# Shaping a nanobody against a winged helix-turn-helix regulator

The target was a winged helix-turn-helix transcriptional regulator from Myxococcia.

Target sequence: MSQKLITAPPSNDQILQMATRLRVLGEPLRLRLVHQLLQGEFNVTALSVQLGTTQPNISKHLKVLQQNGIVTRRTHKSSAFYGIADRSVVTLCDTVRTGLGISA

The site combined helical target residues L37, L38, Q39, R87 and V90, strand residues T72 to R74 and F81 to I84, and loop residues K4, G40, E41, A85 and D86.

Starting nanobody: EVQLLESGGGLVQPGGSLRLSCAASGRTSSHGFWAWFRQAPGKERELVSEINSSGRTKYADSVKGRFTISRDNSKNTLYLQMNSLKPEDTAVYYCNALLLLSGEWREYWGQGTLVTVSS

Structure prediction before any mutation:
């Protein structure tokens, strides 16, 4: 699908949207959160243990991801679980890993 | 290996209804994205609707309020209920799944089912 994205330049507003998505994912803890959530759905407690940081810090970054449409929150048996909301995040992460020579 | 088979397409009058089904064969996953795409002649394939593993749905603006996506996990079947059909809904409809299998994300497509909305 290489040529279609190159031949039609985005509008100024579309450029800002693209830049925001990249900036949000460019923060290392948020990128680690995304990669953990690519493996399944988790609550804040599990994510804080998995990533070795505090629950308030995890919650702060999850809020940024959620506000930008990258993760979604759902309630199950009174617990909030987070998962990847947008399939484009799956393909973006795969593309970046492939381009850097990082094994899937 | 996962294979997707669509059914339920056909000829219907404007204002009518159809229900598309997509049966998944083989092993499937509880984590993923399931979707209907469509492609009209001479146009690019477009997302119609998507449902993720948490049950959250998305719809193209052109179908909101008229189409409903659902999934029956026990039957490994994805559905698209299409109401108030219009001639512009005429297209080949494709079932799509992006699934987490054995630690890898894999994408699957059905062969498509034709929906024609015409008097």
């Amino acid at each position: 699908m290489s040529q279609k994205l190159i031949t039609a330049p985005p509008s100024n507003d579309q450029i800002l949207q693209m830049a925001t998505r990249l900036r949000v994912l460019g923060e290392p803890l948020r990128l680690r959160l995304v990669h953990q959530l690519l493996q399944g759905e988790f609550n804040v407690t599990a994510l804080s243990v998995q990533l070795g940081t505090t629950q308030p810090n995890i919650s702060k970054h999850l809020k940024v991801l959620q506000q930008n449409g990258i993760v979604t929150r759902r309630t199950h048996k009174s617990s909030a679980f987070y998962g990847i909301a947008d399939r484009s995040v799956v393909t973006l992460c795969d593309t970046v890993r492939t381009g850097l020579g990082i094994s899937a | 290996e996962v294979q997707l088979l669509e059914s339920g397409g056909g000829l219907v009058q404007p204002g009518g209804s159809l229900r598309l089904s997509c049966a998944a064969s083989g092993r499937t996953s509880s984590h993923g994205f399931w979707a209907w795409f469509r492609q009209a002649p001479g146009k690019e394939r477009e997302l119609v609707s998507e449902i993720n593993s948490s049950g959250r749905t998305k719809y193209a603006d052109s179908v909101k309020g008229r189409f409903t996506i659902s999934r029956d996990n026990s039957k490994n079947t994805l559905y698209l209920q299409m109401n108030s059909l219009k001639p512009e809904d005429t297209a080949v409809y494709y079932c799509n799944a992006l699934l987490l299998l054995s630690g890898e994300w894999r994408e699957y497509w059905g062969q498509g089912t034709l929906v024609t909305v015409s008097s």

All structures and binding outcomes here were predicted rather than measured. Numbering is sequential along each chain, and residues belong to the binder unless assigned to the target.

Initially, CDR1 placed H31 against target G40, and F33 across target I84 to R87. E50 in CDR2 and N96, L98 and E107 in CDR3 surrounded target R87, while W105 covered target L38 and V90. Each trial modified the running best, and its mutations were kept only if the prediction improved.

## CDR1 and its surroundings

Trial 1 changed H to E at position 31 and A to W at position 35, and predicted binding was far weaker. H31 had rested on target G40 and A35 had grazed target R87, but the variant had no reliable pose. Repulsion from target E41 or crowding by tryptophan could have been responsible.

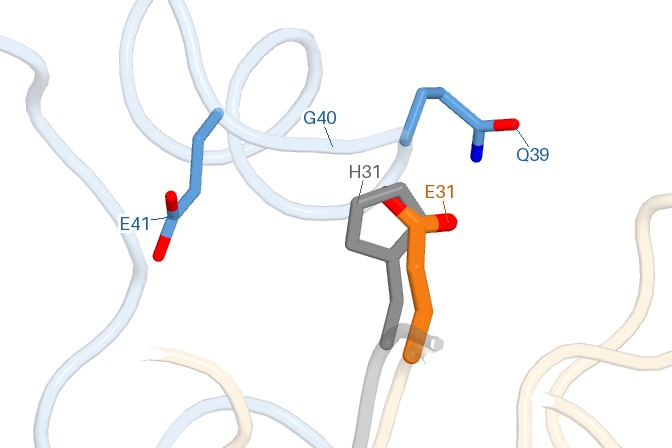
H to E at position 31 on the earlier pose, near target Q39 to E41, with the old side chain gray, the new orange and target residues blue. Only one of the repeated predictions is pictured each time, with dashes for its possible hydrogen bonds; some don't hold up in repeat predictions, and the text doesn't count them.

In trial 2, S to I at position 53 and L to I at position 100 left predicted affinity essentially unchanged. S53 had skimmed target E41, whereas I53 lay against target E41, G83 and I84. Position 100 still met target Q39. The added contacts brought no evident benefit.

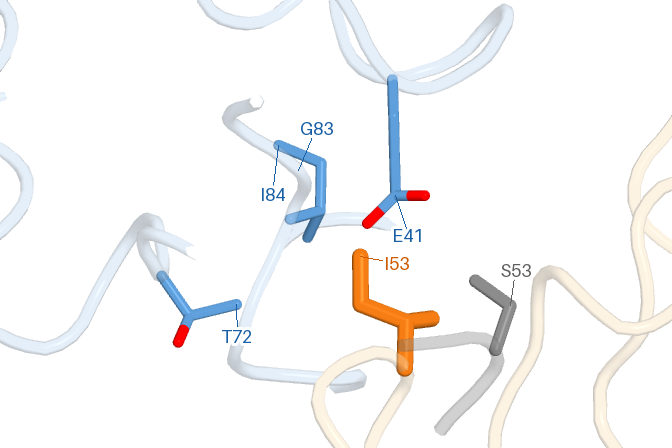
S to I at position 53, with target E41, T72, G83 and I84.

Trial 3 combined S to R at position 54, K to Y at 58, L to Q at 98 and L to I at 100. The predicted effect was strongly negative, with no dependable pose. L98 had rested against target R87 and V90, where polar glutamine may fit poorly, though its effect was not isolated.

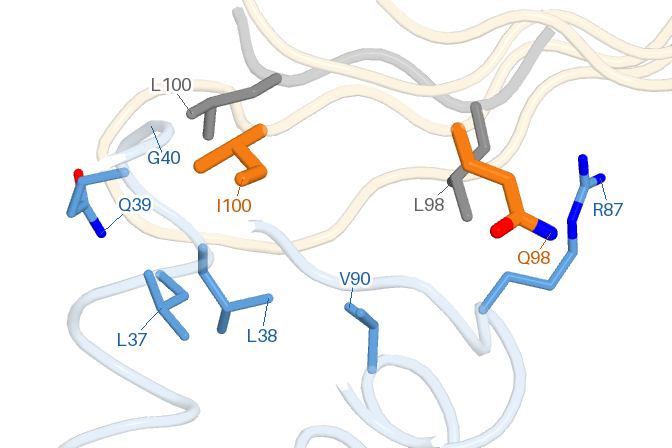
L to I at position 100 and L to Q at 98, with target L37 to G40, R87 and V90.

Trial 4, H to Y at position 31, was predicted to improve binding greatly. Histidine had contacted target G40, while tyrosine covered target G40, E41 and G83 and hydrogen-bonded to the backbone of target L37 and I84. Its ring apparently filled the surface while carrying a hydroxyl to groups beyond histidine's reach. This became the running best.

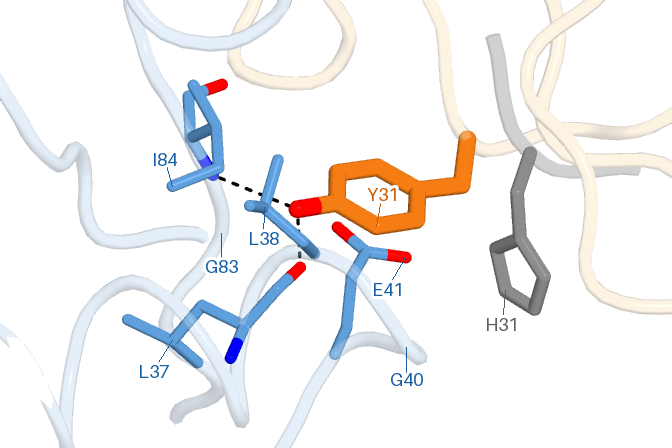
H to Y at position 31, with target L37, G40, E41, G83 and I84.

## CDR2 and the target's strands and loops

Trial 5 paired N to R at position 52 with W to F at 105, and predicted affinity was lower. R52 kept a hydrogen bond to the backbone of target A85 and added packing. F105 still covered target L38 and V90 but lacked tryptophan's bond to the target L38 backbone. S54 also lost its hold on target T72, leaving the cause unresolved.

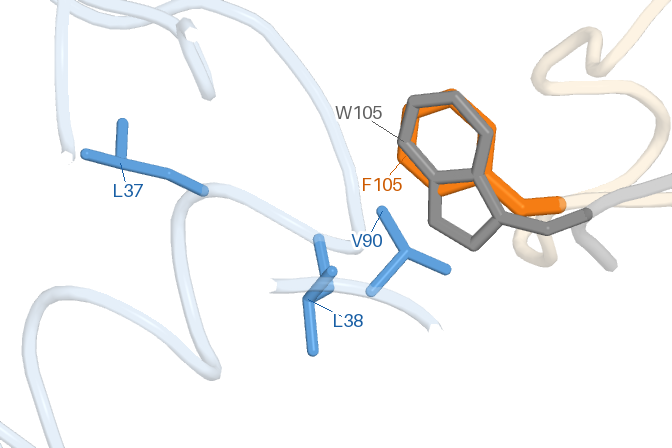
W to F at position 105, with target L37, L38 and V90.

For trial 6, F to S at position 33 and S to T at 54 made predicted binding much weaker. F33 had spanned target I84 to R87, and S54 had hydrogen-bonded to target T72. No convincing pose remained, plausibly because serine could not replace the ring's broad surface.

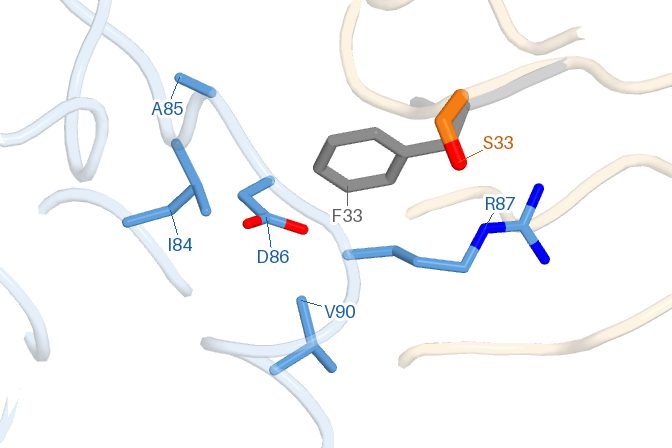
F to S at position 33 on the earlier pose, with target I84 to R87 and V90.

Trial 7 introduced F to Y at position 33 and E to G at 107, with a large negative predicted effect. The model could not place the binder confidently. A hydroxyl may have fitted badly against target I84 to R87, and glycine could not supply E107's salt bridge to target R87.

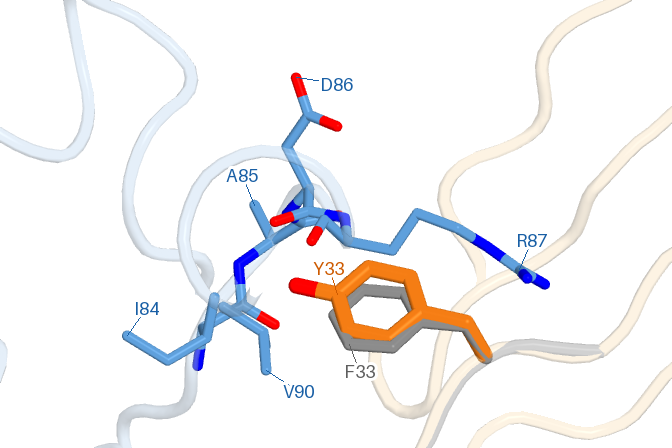
F to Y at position 33 on the earlier pose, with target I84 to R87 and V90.

Trial 8 changed S to P at position 30, Y to L at 31, E to S at 50 and S to G at 53. Predicted affinity was far lower. L31 still touched target G40 and E41 but lacked tyrosine's hydrogen bonds, and S50 lost the salt bridge to target R87. These losses probably mattered more than the faint contacts of S30 and S53.

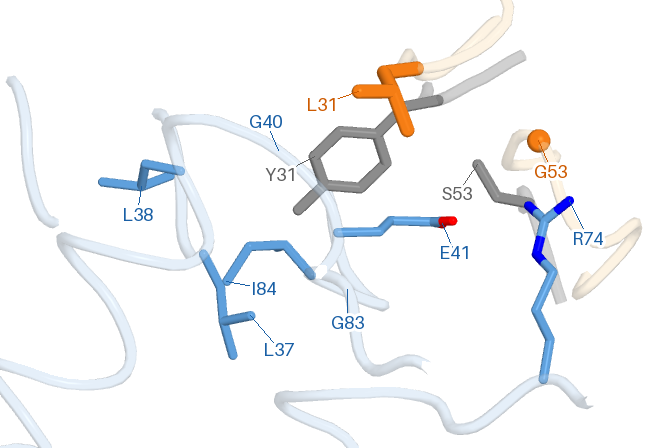
Y to L at position 31 and S to G at 53, with target L37, G40, E41, R74 and I84.

Trial 9 changed N to R at position 52, S to W at 53, S to T at 54 and L to I at 99. Predicted binding was stronger. Where serine had only brushed the surface, W53 spread over target E41, T72 to R74, Y82 and G83. It hydrogen-bonded to the target I84 backbone and, through its own backbone, to target R74. R52 added packing on target A85, T54 gave up the bond to target T72, and I99 made no lasting contact. The broad indole was the likeliest contributor, although it was not tested alone. All four mutations were carried forward.

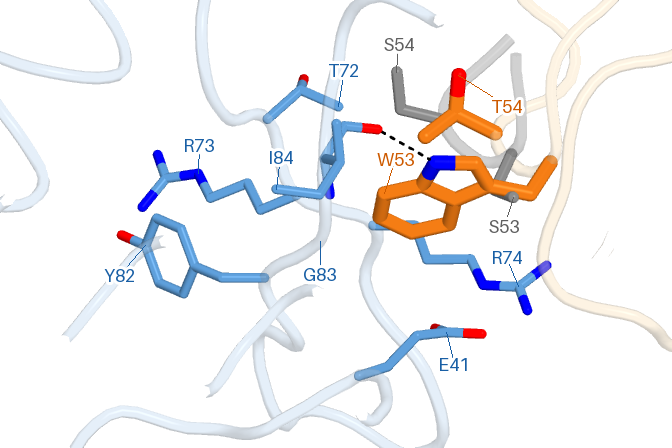
S to W at position 53 and S to T at 54, with target E41, T72 to R74 and Y82 to I84.

## The aromatic positions of CDR1

Trial 10, F to I at position 33, was predicted to impair binding severely. With the ring over target I84 to R87 gone, no reliable pose emerged. Isoleucine is also hydrophobic, so the site probably needed phenylalanine's flat shape or reach.

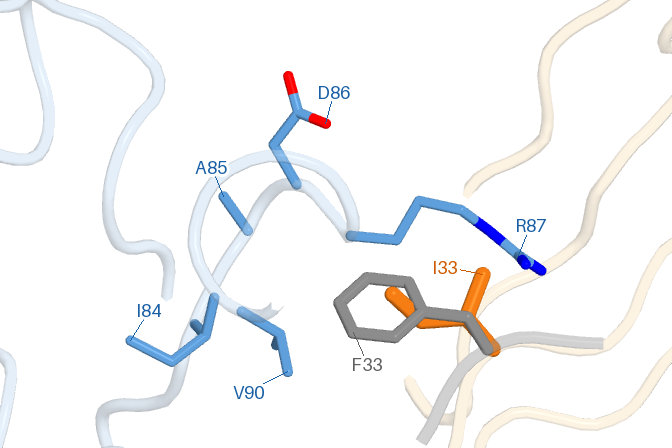
F to I at position 33 on the earlier pose, with target I84 to R87 and V90.

With Y to N at position 31 in trial 11, predicted affinity was much lower. Asparagine merely grazed target Q39 and G40, apparently too short to reach the backbone of target L37 and I84. W53 gained a bond to target E41 but lost target T72 and R74, suggesting that Y31 helped seat it.

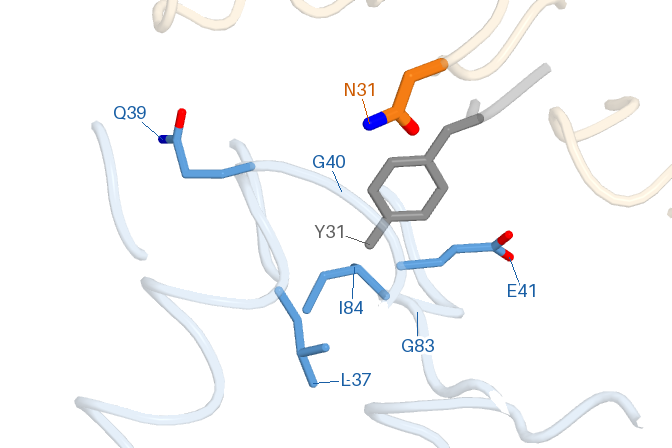
Y to N at position 31, with target L37, Q39 to E41, G83 and I84.

Trial 12 joined Y to N at position 31 with F to W at 33, and the predicted effect was strongly negative. No trustworthy pose replaced the contacts of the two original rings. Since N31 alone had been damaging, this said little about W33.

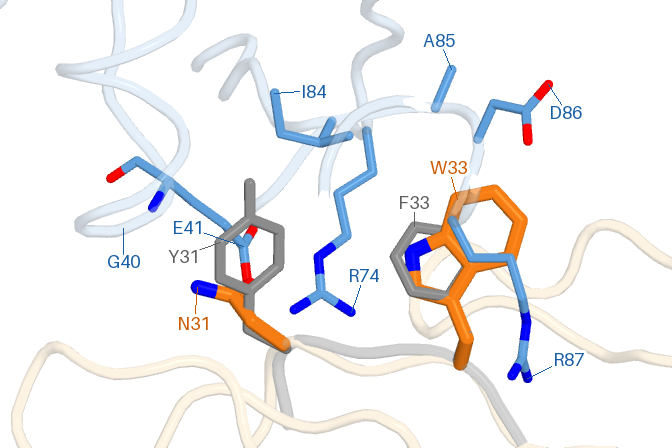
F to W at position 33 and Y to N at 31 on the earlier pose, with target G40, E41 and I84 to R87.

## The face toward the target's helices

In trial 13, E to K at position 104 and W to F at 105 gave higher predicted affinity. Position 104 had no persistent contact before or after. F105 retained target L38 and V90 without the backbone hydrogen bond, and W53 lost target Y82. These contacts did not explain the gain, and the contrast with trial 5 suggested that the accompanying residues mattered. Both mutations entered the running best.

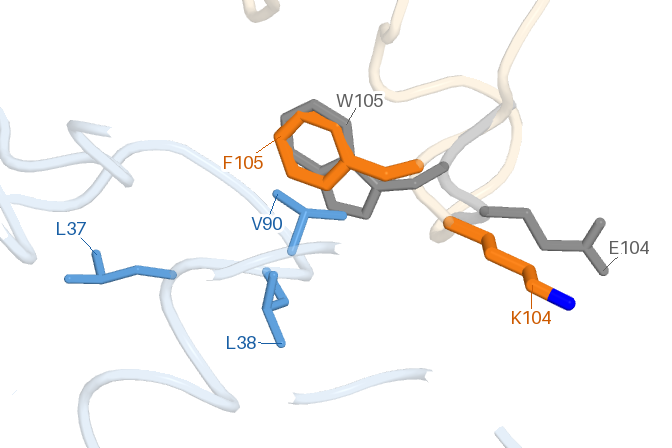
W to F at position 105 and E to K at 104, with target L37, L38 and V90.

Trial 14 tested A to W at position 35 alone, and predicted binding was far weaker. Alanine had lightly touched target R87, whereas the variant could not be placed reliably. Tryptophan probably crowded the space around that arginine, which could also account for trial 1.

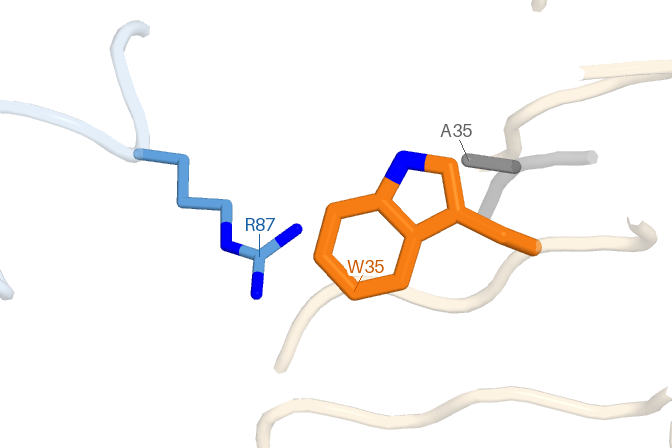
A to W at position 35, with target R87.

## Across the three CDRs

Trial 15 combined R to T at position 52, W to S at 53, S to D at 102 and F to W at 105, with a large negative predicted effect. T52 scarcely reached target A85, and S53 offered only a hydrogen bond to target E41. D102 made no stable contact, while W105 regained its bond to the target L38 backbone. Losing the indole's coverage of the strands was the likeliest cost.

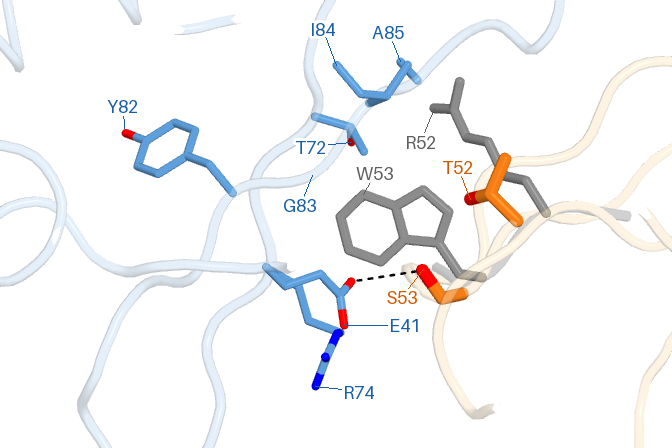
W to S at position 53 and R to T at 52, with target E41, T72, R74 and Y82 to A85.

Trial 16 changed Y to L at position 31, F to G at 33, W to Y at 53 and L to E at 98. Predicted affinity was far lower, and no credible pose appeared. Packing on the target's loops, strands and helix had been altered together, so no single cause could be assigned.

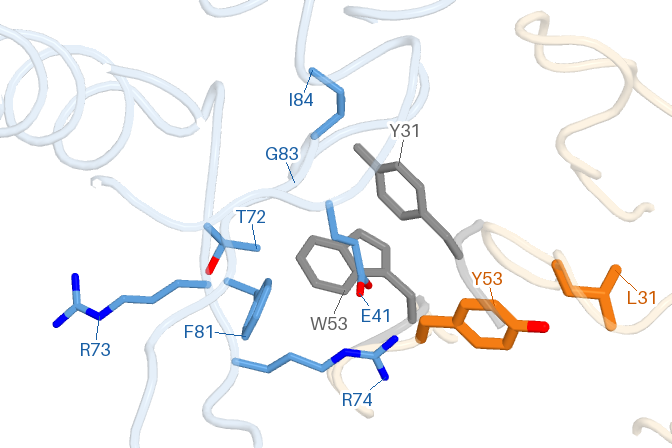
W to Y at position 53 and Y to L at 31 on the earlier pose, with target E41, T72 to R74, F81, G83 and I84.

In trial 17, Y to K at position 31 and R to M at 52 were predicted to impair binding greatly. The pose shifted, with K31 bonding to the target Q39 backbone and M52 moving from target A85 to I84. F33 lost target A85 and D86. The flexible replacements apparently could not preserve the earlier hydrogen-bond anchors.

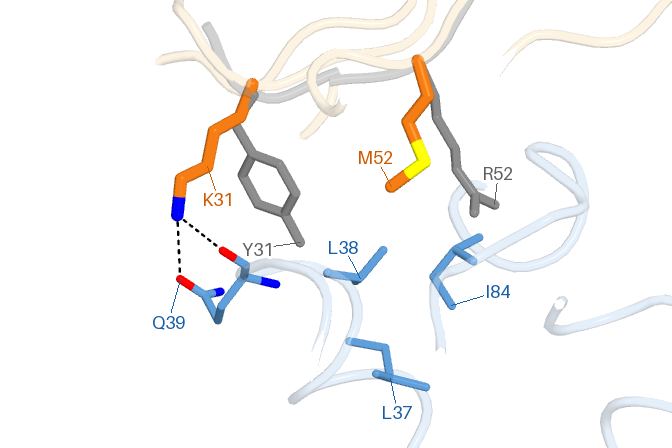
Y to K at position 31 and R to M at 52, with the old binder on the new pose, beside target L37 to Q39 and I84.

Trial 18 paired T to I at position 54 with L to W at 98, and predicted binding was much weaker. I54 settled against target T72, and W98 added target T91 to its contacts. However, E107 lost its salt bridge to target R87, while R52 traded packing on target A85 for a salt bridge to target D86. Bulk at 98 may have disturbed the arrangement around target R87.

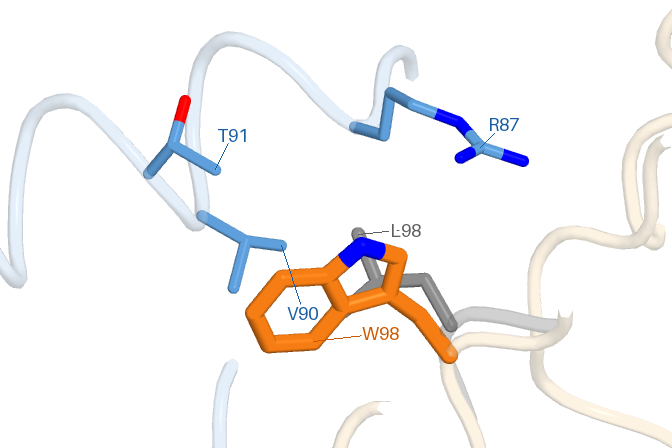
L to W at position 98, with target R87, V90 and T91.

Trial 19 introduced Y to N at position 31, W to S at 53, T to S at 54 and F to W at 105. The predicted effect was strongly negative. In a shifted pose, N31 bonded to the target L38 backbone, S54 bonded to target E41, and S53 made no lasting contact. W105 still covered target L38 and V90. Small polar groups seemingly could not replace the rings at 31 and 53.

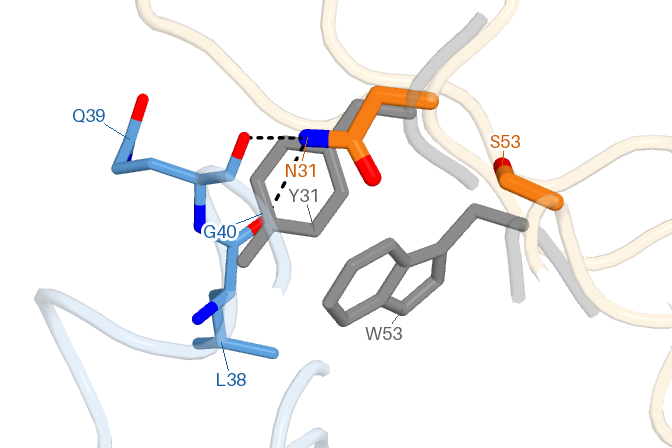
W to S at position 53 and Y to N at 31, with the old binder on the new pose, beside target L38 to G40.

## The whole interface

The best design came from trial 13, with far stronger predicted binding than the start. It carried Y31, R52, W53, T54, I99, K104 and F105.

Final sequence: EVQLLESGGGLVQPGGSLRLSCAASGRTSSYGFWAWFRQAPGKERELVSEIRWTGRTKYADSVKGRFTISRDNSKNTLYLQMNSLKPEDTAVYYCNALILLSGKFREYWGQGTLVTVSS

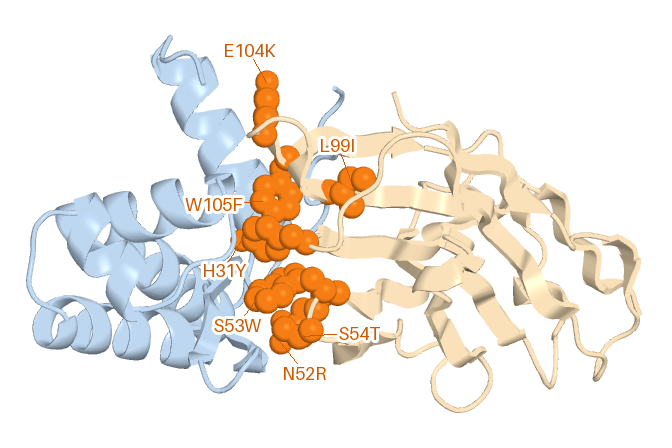
The final complex, with the target pale blue, the binder pale orange and side chains that differ from the start as orange spheres.

The predictions favored three aromatic residues: tyrosine at 31 to bond with the backbone of target L37 and I84, phenylalanine at 33 to cover target I84 to R87, and tryptophan at 53 to span the strands. Single mutations supported the first two, while the case for W53 rested on combined changes.

Around target R87, the favored designs kept acidic E50 and E107, polar N96, moderately sized hydrophobic L98 and small A35. R52 bonded to the target A85 backbone, L100 met target Q39, and an aromatic ring at 105 covered target L38 and V90. The predictions argued against replacing Y31 or F33 and against tryptophan at 35. Less directly, they disfavored shrinking W53, making position 98 polar or bulky, and giving up either salt bridge to target R87.